# Designing a minibinder against the ferric uptake regulation protein

The target is the bacterial ferric uptake regulation protein.

Target sequence: MQRNTRQRAAICAALDAAGRPLSPAEVLAVAREQVPGLGQATVYRALKSLAEEQAIDTVALPGEAPRYEARRPQHHHHFKCTRCLRVFDVSGCPGGLAALTPPGFALEGHELVLYGRCDACTAAAA

Starting binder sequence: PSYRDFDVRVEKGPESTVTVTIDGLPIRLTVLVDYDEEDGEVEAYAKAEDGDISPDDIDAEAIGARDDIYYVKIRIKV

Predicted starting complex, target first:
């Protein structure tokens, strides 16, 4: 549908421009710059559909509702600011994780989430 | 796969909270409804407030609207 295509394009553009995971509320706020009448239910459904199609990535932090980001092929992790609650991408991975694995176990994956204050919130506290 | 269906009524507003019972356990849901006055289209979405249900396991469909009341069918995969 033509209207649905404009809405999905605005949502994808919001994620591409952000360069970080966005909550559905953040997506709505940015996407409304292109589609002023865009509603909450439409954004949630579009994000769900886009994630199911593997067109975008879902970011699941412990105990939190999903956030979404533009699809990125490299392995990366996340940093959550405990002050403003925004989430940021973290490149790279710590070494030595195999040494934490009990003898005879095979490590098949890991997840890492960092918590602290982002640069803006650190600057505001100074 | 097993499913549980709920027909809920939500009033016009930015969002509504409803509670459904699955196997004796109360689950709080947030229900969102968009109404497009130009097209007459109604869009609905539901999510669990406590994160107990994956977005892949819950679906919502607007089945009607009358005055300021929206009728939404929610299906939960259990």
């Amino acid at each position: 549908m033509q209207r649905n295509t404009r809405q999905r394009a605005a949502i994808c553009a919001a994620l591409d421009a952000a360069g970080r995971p966005l909550s559905p509320a953040e997506v709505l706020a940015v996407a409304r710059e292109q589609v002023p009448g865009l509603g909450q239910a439409t954004v949630y459904r579009a994000l769900k559909s886009l994630a199911e199609e593997q067109a975008i990535d879902t970011v699941a932090l412990p105990g939190e509702a999903p956030r979404y980001e533009a699809r990125r092929p490299q392995h990366h992790h996340h940093f959550k600011c405990t002050r403003c609650l925004r989430v940021f991408d973290v490149s790279g991975c710590p070494g030595g994780l195999a040494a934490l694995t009990p003898p005879g176990f095979a490590l098949e994956g890991h997840e890492l989430v960092l918590y602290g204050r982002c640069d803006a919130c650190t600057a505001a506290a100074a | 796969p097993s499913y549980r269906d709920f027909d809920v009524r939500v009033e016009k507003g930015p969002e509504s909270t409803v509670t459904v019972t699955i196997d004796g356990l109360p689950i709080r849901l947030t229900v969102l409804v968009d109404y497009d006055e130009e097209d007459g289209e109604v869009e609905a979405y539901a999510k669990a407030e406590d994160g107990d249900i994956s977005p892949d396991d819950i679906d919502a469909e607007a089945i009607g609207a009358r005055d300021d009341i929206y009728y939404v069918k929610i299906r939960i995969k259990v």

Every structure and binding effect described here is computed rather than measured.

## 1. K47H

Binder K47, on strand 4, lies against target Y44 and hydrogen-bonds to it. How would you categorise K47H: affinity-enhancing, affinity-reducing or affinity-neutral?

Affinity-reducing, by prediction, so the starting design remains the running best. The variant cannot be placed reliably on the target. Perhaps the shorter histidine cannot reach the tyrosine as lysine does.

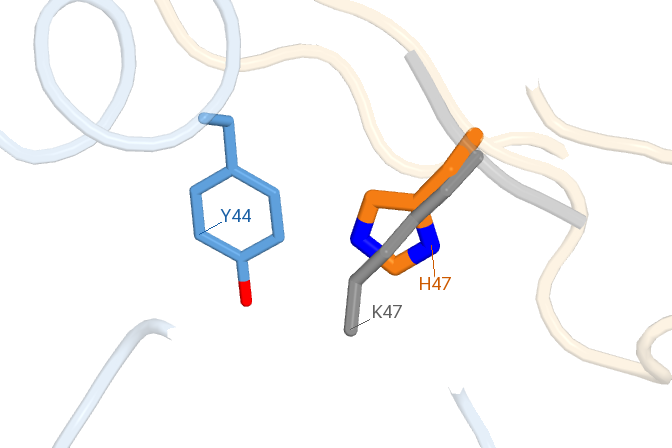
K47H beside target Y44, with the old side chain in gray, the new one in orange and the target in blue. Here and below, any dashes link polar atoms that lie close in one sampled model; the text follows the consensus of the predictions, so the two can differ.

## 2. A44D, K47D and A60Q

Binder A44 and A60, on strands 4 and 5, hydrogen-bond through their backbones to target R45, while binder K47 meets target Y44. Is binding lost with A44D, K47D and A60Q together?

Yes, predicted binding declines sharply, and the changes are dropped. No dependable bound structure emerges. Aspartate generally suits strands poorly, which may contribute, but this design cannot single out a culprit.

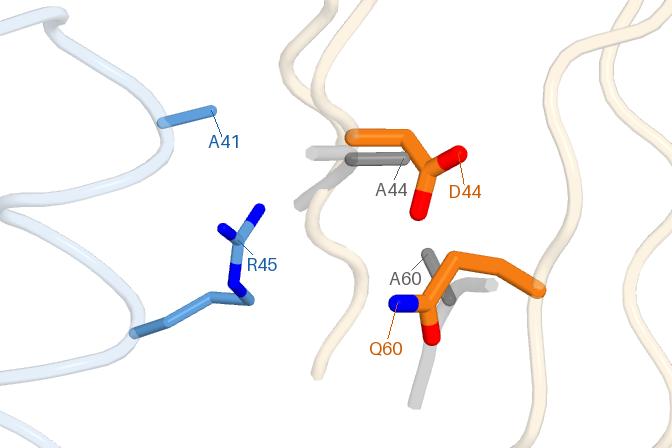
A44D and A60Q with target A41 and R45.

## 3. P14E

Binder P14 sits in a loop and only grazes target Q40. Would the binder bind better or worse after P14E?

Worse, according to the prediction, so proline stays. The glutamate brushes target R32 and Q40 without forming a salt bridge. Such faint contacts explain little, though proline's rigidity may help shape the loop.

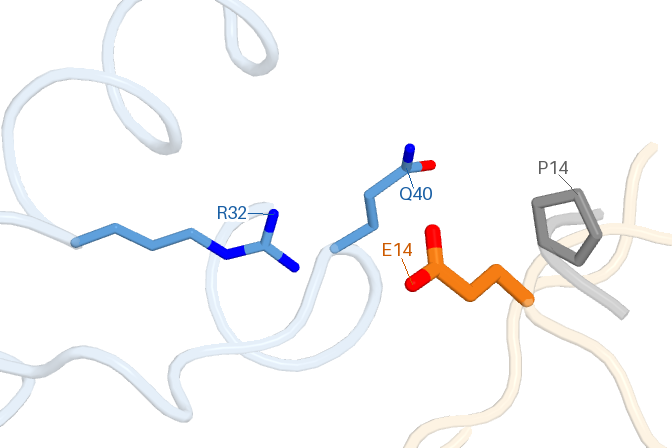
P14E with target R32 and Q40.

## 4. D34N

Binder D34, on strand 3, rests against target G39 and A41 at the start of a helix. It hydrogen-bonds to the backbone of target Q40, A41 and T42, and to the T42 side chain. Should the D34N variant bind worse than the running best?

No, it is predicted to bind better, and it becomes the running best. Asparagine keeps the same contacts. Elsewhere, binder E38 settles against target Q7, while binder D59 loses its salt bridges to target R45 and K48. The contacts alone do not explain the gain, but a neutral amide may cost less to withdraw from water than a carboxylate.

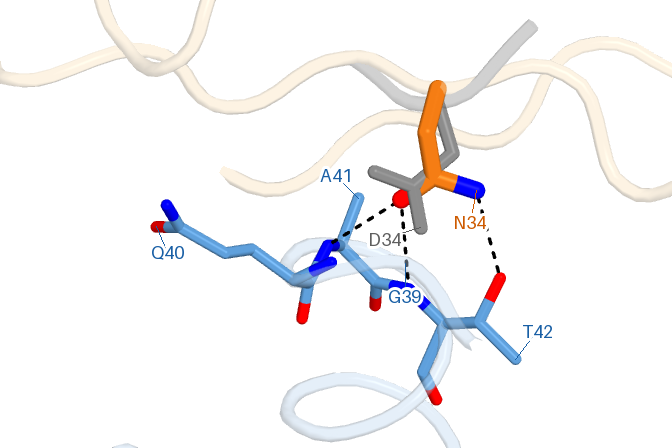
D34N with target G39, Q40, A41 and T42.

## 5. P14N, A44P and Y45F

Binder P14 skims target Q40, the backbone of binder A44 bonds to target R45, and binder Y45, on strand 4, lies across target A41, Y44 and R45. Do P14N, A44P and Y45F together enhance affinity, reduce it or leave it alone?

They greatly reduce predicted affinity and are discarded. The modelled complex is too uncertain to interpret. Proline lacks a backbone NH and could disrupt strand 4, although the other changes may share the blame.

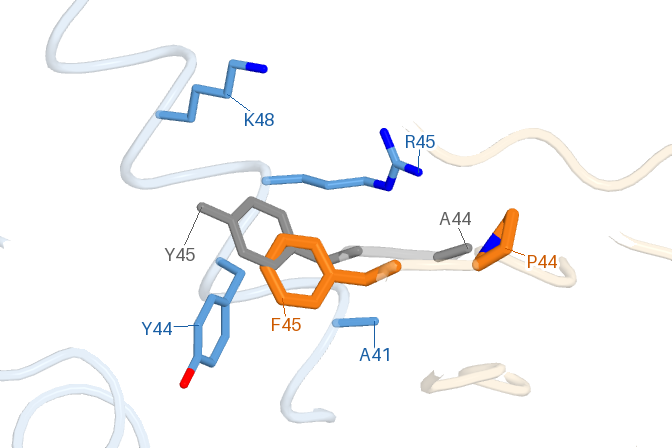
Y45F and A44P with target A41, Y44, R45 and K48.

## 6. A44Q

Binder A44 meets target R45 through a backbone hydrogen bond. Is binding lost with A44Q alone?

Yes, computed binding falls steeply, and alanine stays. The binder finds no convincing position on the target. Even where the backbone makes the contact, a longer side chain might crowd its surroundings and shift the strand.

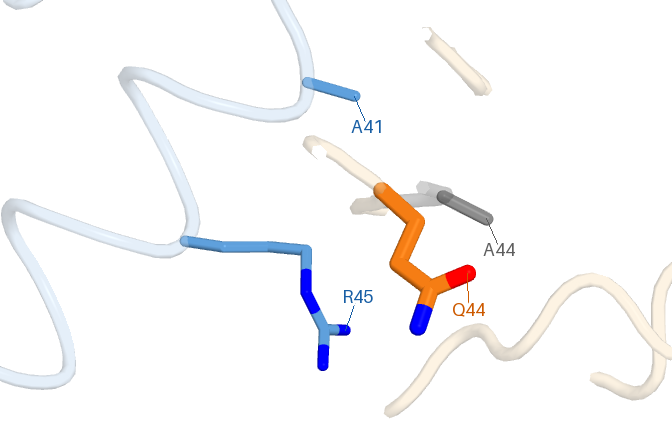
A44Q laid onto the earlier design's pose, with target A41 and R45.

## 7. A44F

Now take the same binder alanine, with its backbone bond to target R45, and give it an aromatic ring. Would binding be better or worse after A44F?

Far worse, the prediction says, and the change is dropped. Again there is no trustworthy complex. Since polar glutamine and nonpolar phenylalanine both fare badly, size looks a likelier problem than polarity.

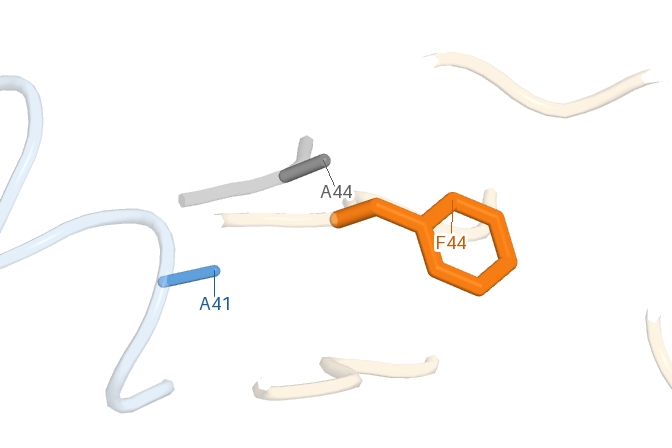
A44F with target A41.

## 8. D36T

In the running best, binder D36 on strand 3 hydrogen-bonds to target Q7. If you were choosing designs to keep, would you expect D36T to bind worse?

Yes, it is predicted to bind far worse, and it is set aside. Its placement is uncertain, so we can only infer a cause: threonine branches close to the backbone, and its hydroxyl may fall short of the target glutamine.

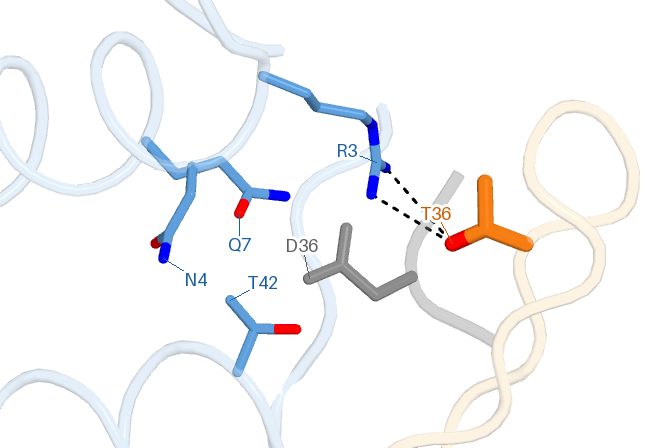
D36T with target R3, N4, Q7 and T42.

## 9. D39Y, E41F and P55L

Binder loop residue D39 forms a salt bridge with target R3 and a hydrogen bond with N4. Binder E41, on strand 4, has no lasting target contact. In another loop, binder P55 touches target P66 and bonds through its backbone to target K48. Is the combination of D39Y, E41F and P55L affinity-enhancing, reducing or neutral?

Strongly affinity-reducing in the computation, so none is kept. No clear binding arrangement appears. Bulky, water-avoiding groups may suit these sites poorly, or losing proline may loosen its loop, but the effects are entangled.

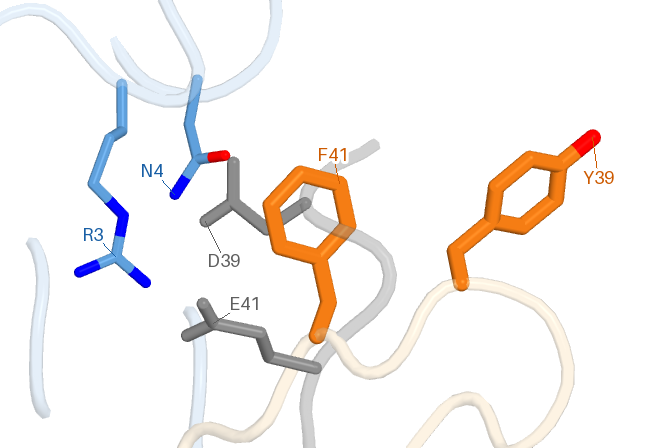
D39Y and E41F laid onto the earlier design's pose, with target R3 and N4.

## 10. D39L

Consider binder D39 by itself, with its polar links to target R3 and N4. Is binding lost with D39L?

No, predicted binding is roughly preserved, though the running best stays as it is. Leucine leans on target N4, binder D36 gains a hydrogen bond to target T42, and binder E43 moves against target A41 and T42. The salt bridge to target R3 seems dispensable, or else these new contacts make up for it.

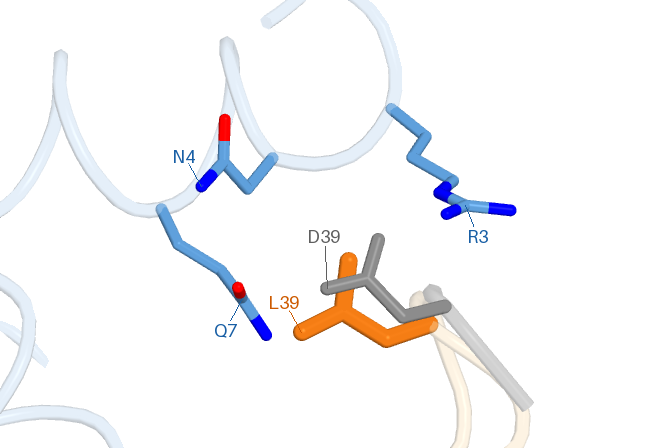
D39L with target R3, N4 and Q7.

## 11. E41N

Binder E41 has no consistent partner on the target. Would the binder bind better or worse after E41N?

Neither: it is expected to bind similarly, and the change is not carried forward. Asparagine also finds no steady partner, although binder E43 gains contact with target T42. Position 41 probably contributes little directly to the interface.

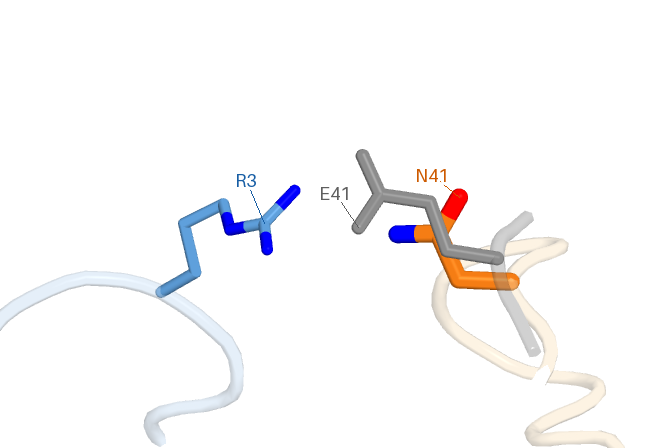
E41N with target R3.

## 12. L32M

Binder L32, on strand 3, nestles against Q40, A41 and Y44 of the target helix. Should we expect L32M to bind worse than the running best?

No, it is predicted to bind about the same, and leucine stays. Methionine covers the same residues, and binder E15 adds a hydrogen bond to target Q40. This patch apparently accepts either nonpolar side chain, as their sizes are similar.

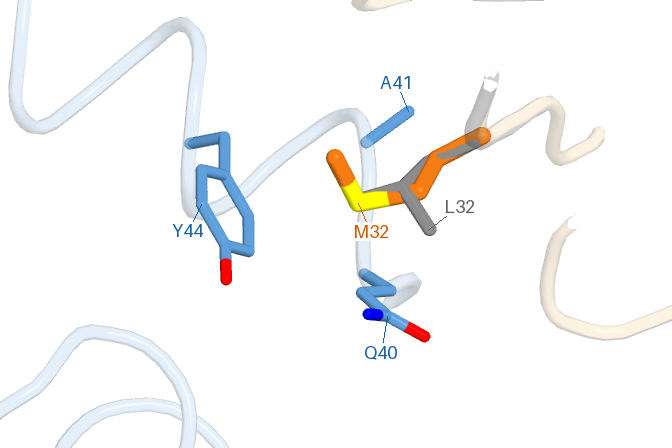
L32M with target Q40, A41 and Y44.

## 13. D36S, E38W and E41D

Binder D36 hydrogen-bonds to target Q7, binder loop residue E38 rests against that same glutamine, and binder E41 makes no regular contact. Where would you place D36S, E38W and E41D together: enhancing, reducing or neutral?

Reducing, and by a wide predicted margin, so all are dropped. The bound structure is unresolved. Serine may be too short for target Q7, or tryptophan too bulky beside it, but neither change is tested alone.

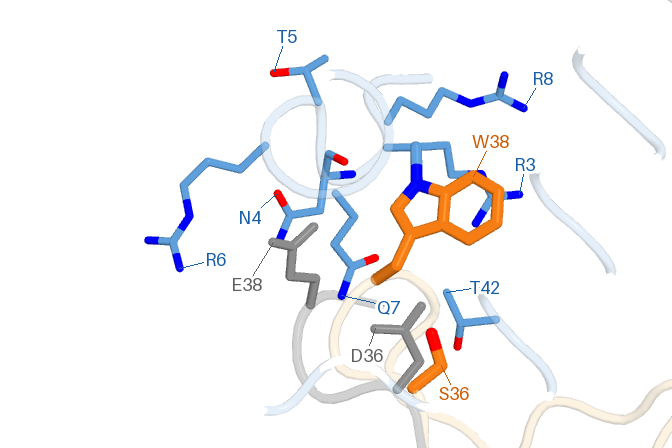
E38W and D36S with target R3, N4, T5, R6, Q7, R8 and T42.

## 14. Y45L

The ring of binder Y45 spans target A41, Y44 and R45. Is binding lost with Y45L?

Yes, modelled binding declines severely, and tyrosine stays. There is no reliable complex to inspect. A broad, flat ring can lie along a helix and against an arginine, and the smaller, branched leucine probably cannot supply that surface.

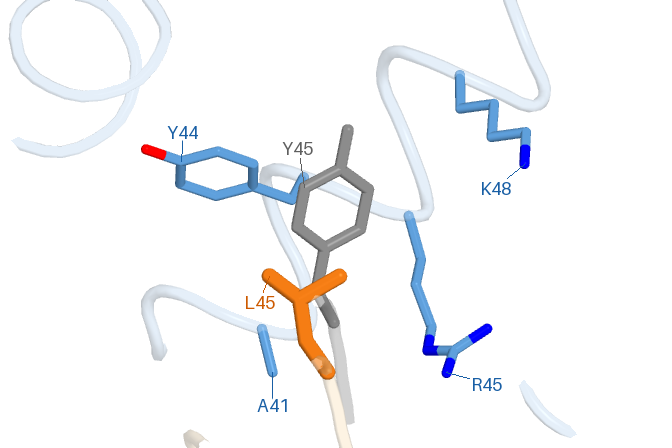
Y45L with target A41, Y44, R45 and K48.

## 15. D36N

Return to binder D36 and its hydrogen bond with target Q7. Would the binder do better or worse after D36N?

Better, by prediction, and D36N joins D34N in the running best. Asparagine keeps the bond to target Q7, while binder E43 gains a hydrogen bond to target T42 and loses its salt bridge with target R45. Unlike threonine, asparagine preserves aspartate's shape and reach. Removing the charge may also ease repulsion among the binder's acidic residues.

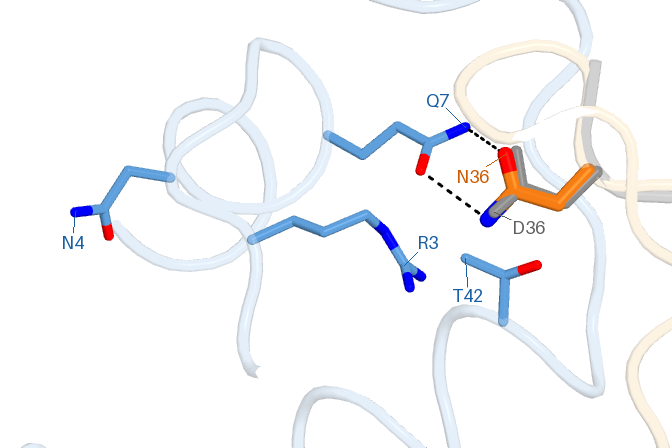
D36N with target R3, N4, Q7 and T42.

## 16. E38L

Binder E38 now forms a salt bridge with target R6, and it both touches target Q7 and hydrogen-bonds to its backbone. Before deciding whether to keep E38L, would you expect it to bind worse than the running best?

Yes, it is predicted to bind far worse, and it is not kept. Leucine lies against target N4 and Q7, and binder D59 regains a salt bridge to target K48. But glutamate's salt bridge and hydrogen bond are gone, suggesting that nonpolar contact cannot replace them here.

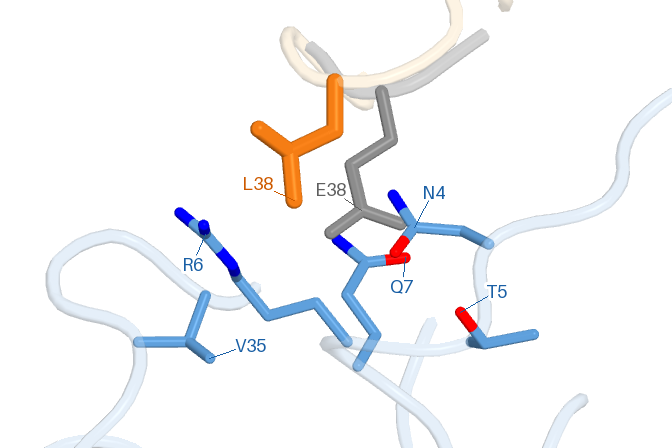
E38L with target N4, T5, R6, Q7 and V35.

## 17. E38D, K47Y and D52L

Binder E38 engages target R6 and Q7, binder K47 touches and hydrogen-bonds to target Y44, and binder loop residue D52 has no stable target contact. Would you call E38D, K47Y and D52L together affinity-enhancing, reducing or neutral?

Affinity-enhancing, as computed, and all three enter the running best. Aspartate keeps the salt bridge to target R6, hydrogen-bonds to Q7 and fits against N4 and Q7. Tyrosine retains the interactions with target Y44 and also reaches A65, while leucine finds no steady partner.

Elsewhere, binder Y45 gains contact with target K48, binder D50 pairs backbone to backbone with target E64, and binder P14 loses a backbone bond to target Q40. Closer engagement of the target loop carrying E64 and A65 may help, but no single change can claim the gain.

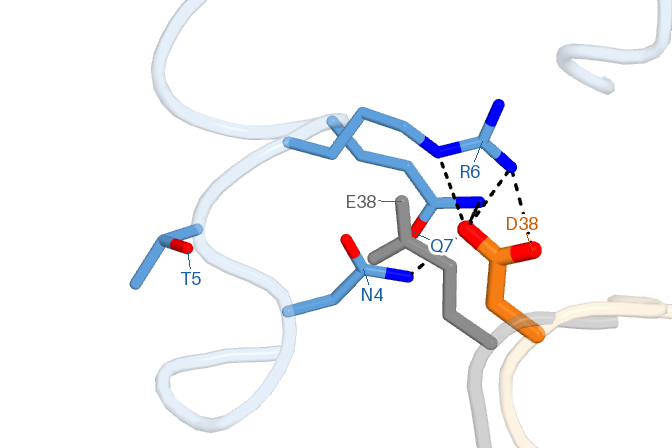
E38D with target N4, T5, R6 and Q7.

## 18. E43G

Binder E43, on strand 4, hydrogen-bonds to target T42 and lies alongside target R45. Is binding lost with E43G?

Yes, predicted binding drops heavily, and glutamate stays. The variant has no well-defined place on the target. Glycine removes the side chain and makes the strand more flexible, and either effect could account for the loss.

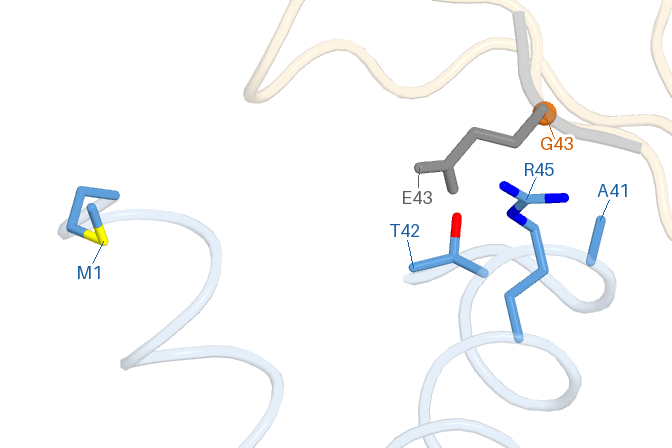
E43G with target M1, A41, T42 and R45.

## What this target wants from a binder

The overall best is design 17, which carries D34N, D36N, E38D, K47Y and D52L. It is predicted to bind far better than the start, and its interface is modelled with confidence.

Final binder sequence: PSYRDFDVRVEKGPESTVTVTIDGLPIRLTVLVNYNEDDGEVEAYAYAEDGLISPDDIDAEAIGARDDIYYVKIRIKV

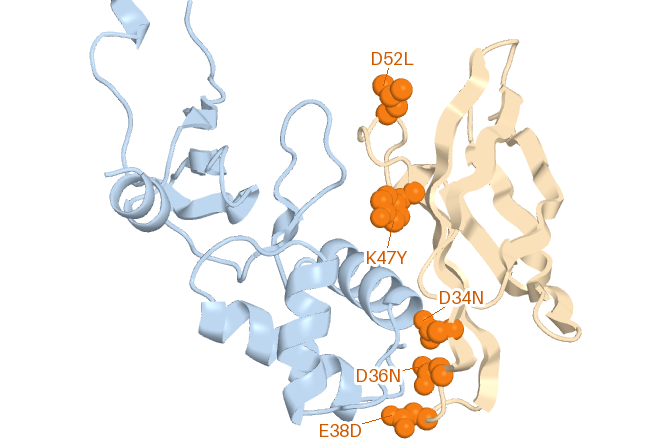
The whole final complex, with the target in pale blue, the binder in pale orange and the side chains that differ from the start as orange spheres.

Against the target helix that runs through Q40 to K48, the predictions favor binder strands with a medium-sized nonpolar side chain at 32, either leucine or methionine, and asparagine at 34 to bond with the start of the helix. They also favor keeping glutamate at binder position 43, a small alanine at 44 and tyrosine at 45. Binder position 47 appears to need enough reach to touch and hydrogen-bond to target Y44, as lysine and tyrosine both do.

Near target R6 and Q7, the predictions favor asparagine at binder position 36 and an acidic side chain at 38. Backbone hydrogen bonds complete the modelled interface, joining binder E49 and D50 to target A65 and E64, and binder P55 and I58 to target K48. Binder positions 39 and 41 tolerate the single changes tried, without benefit.

The predictions argue against enlarging binder residue 44, and against glutamate at 14, threonine at 36, leucine at 38 or 45, glycine at 43 and histidine at 47. Although this target surface is rich in arginine, negative charge is not favored everywhere: it appears useful opposite target R6, while neutral amides are predicted to serve better at binder positions 34 and 36.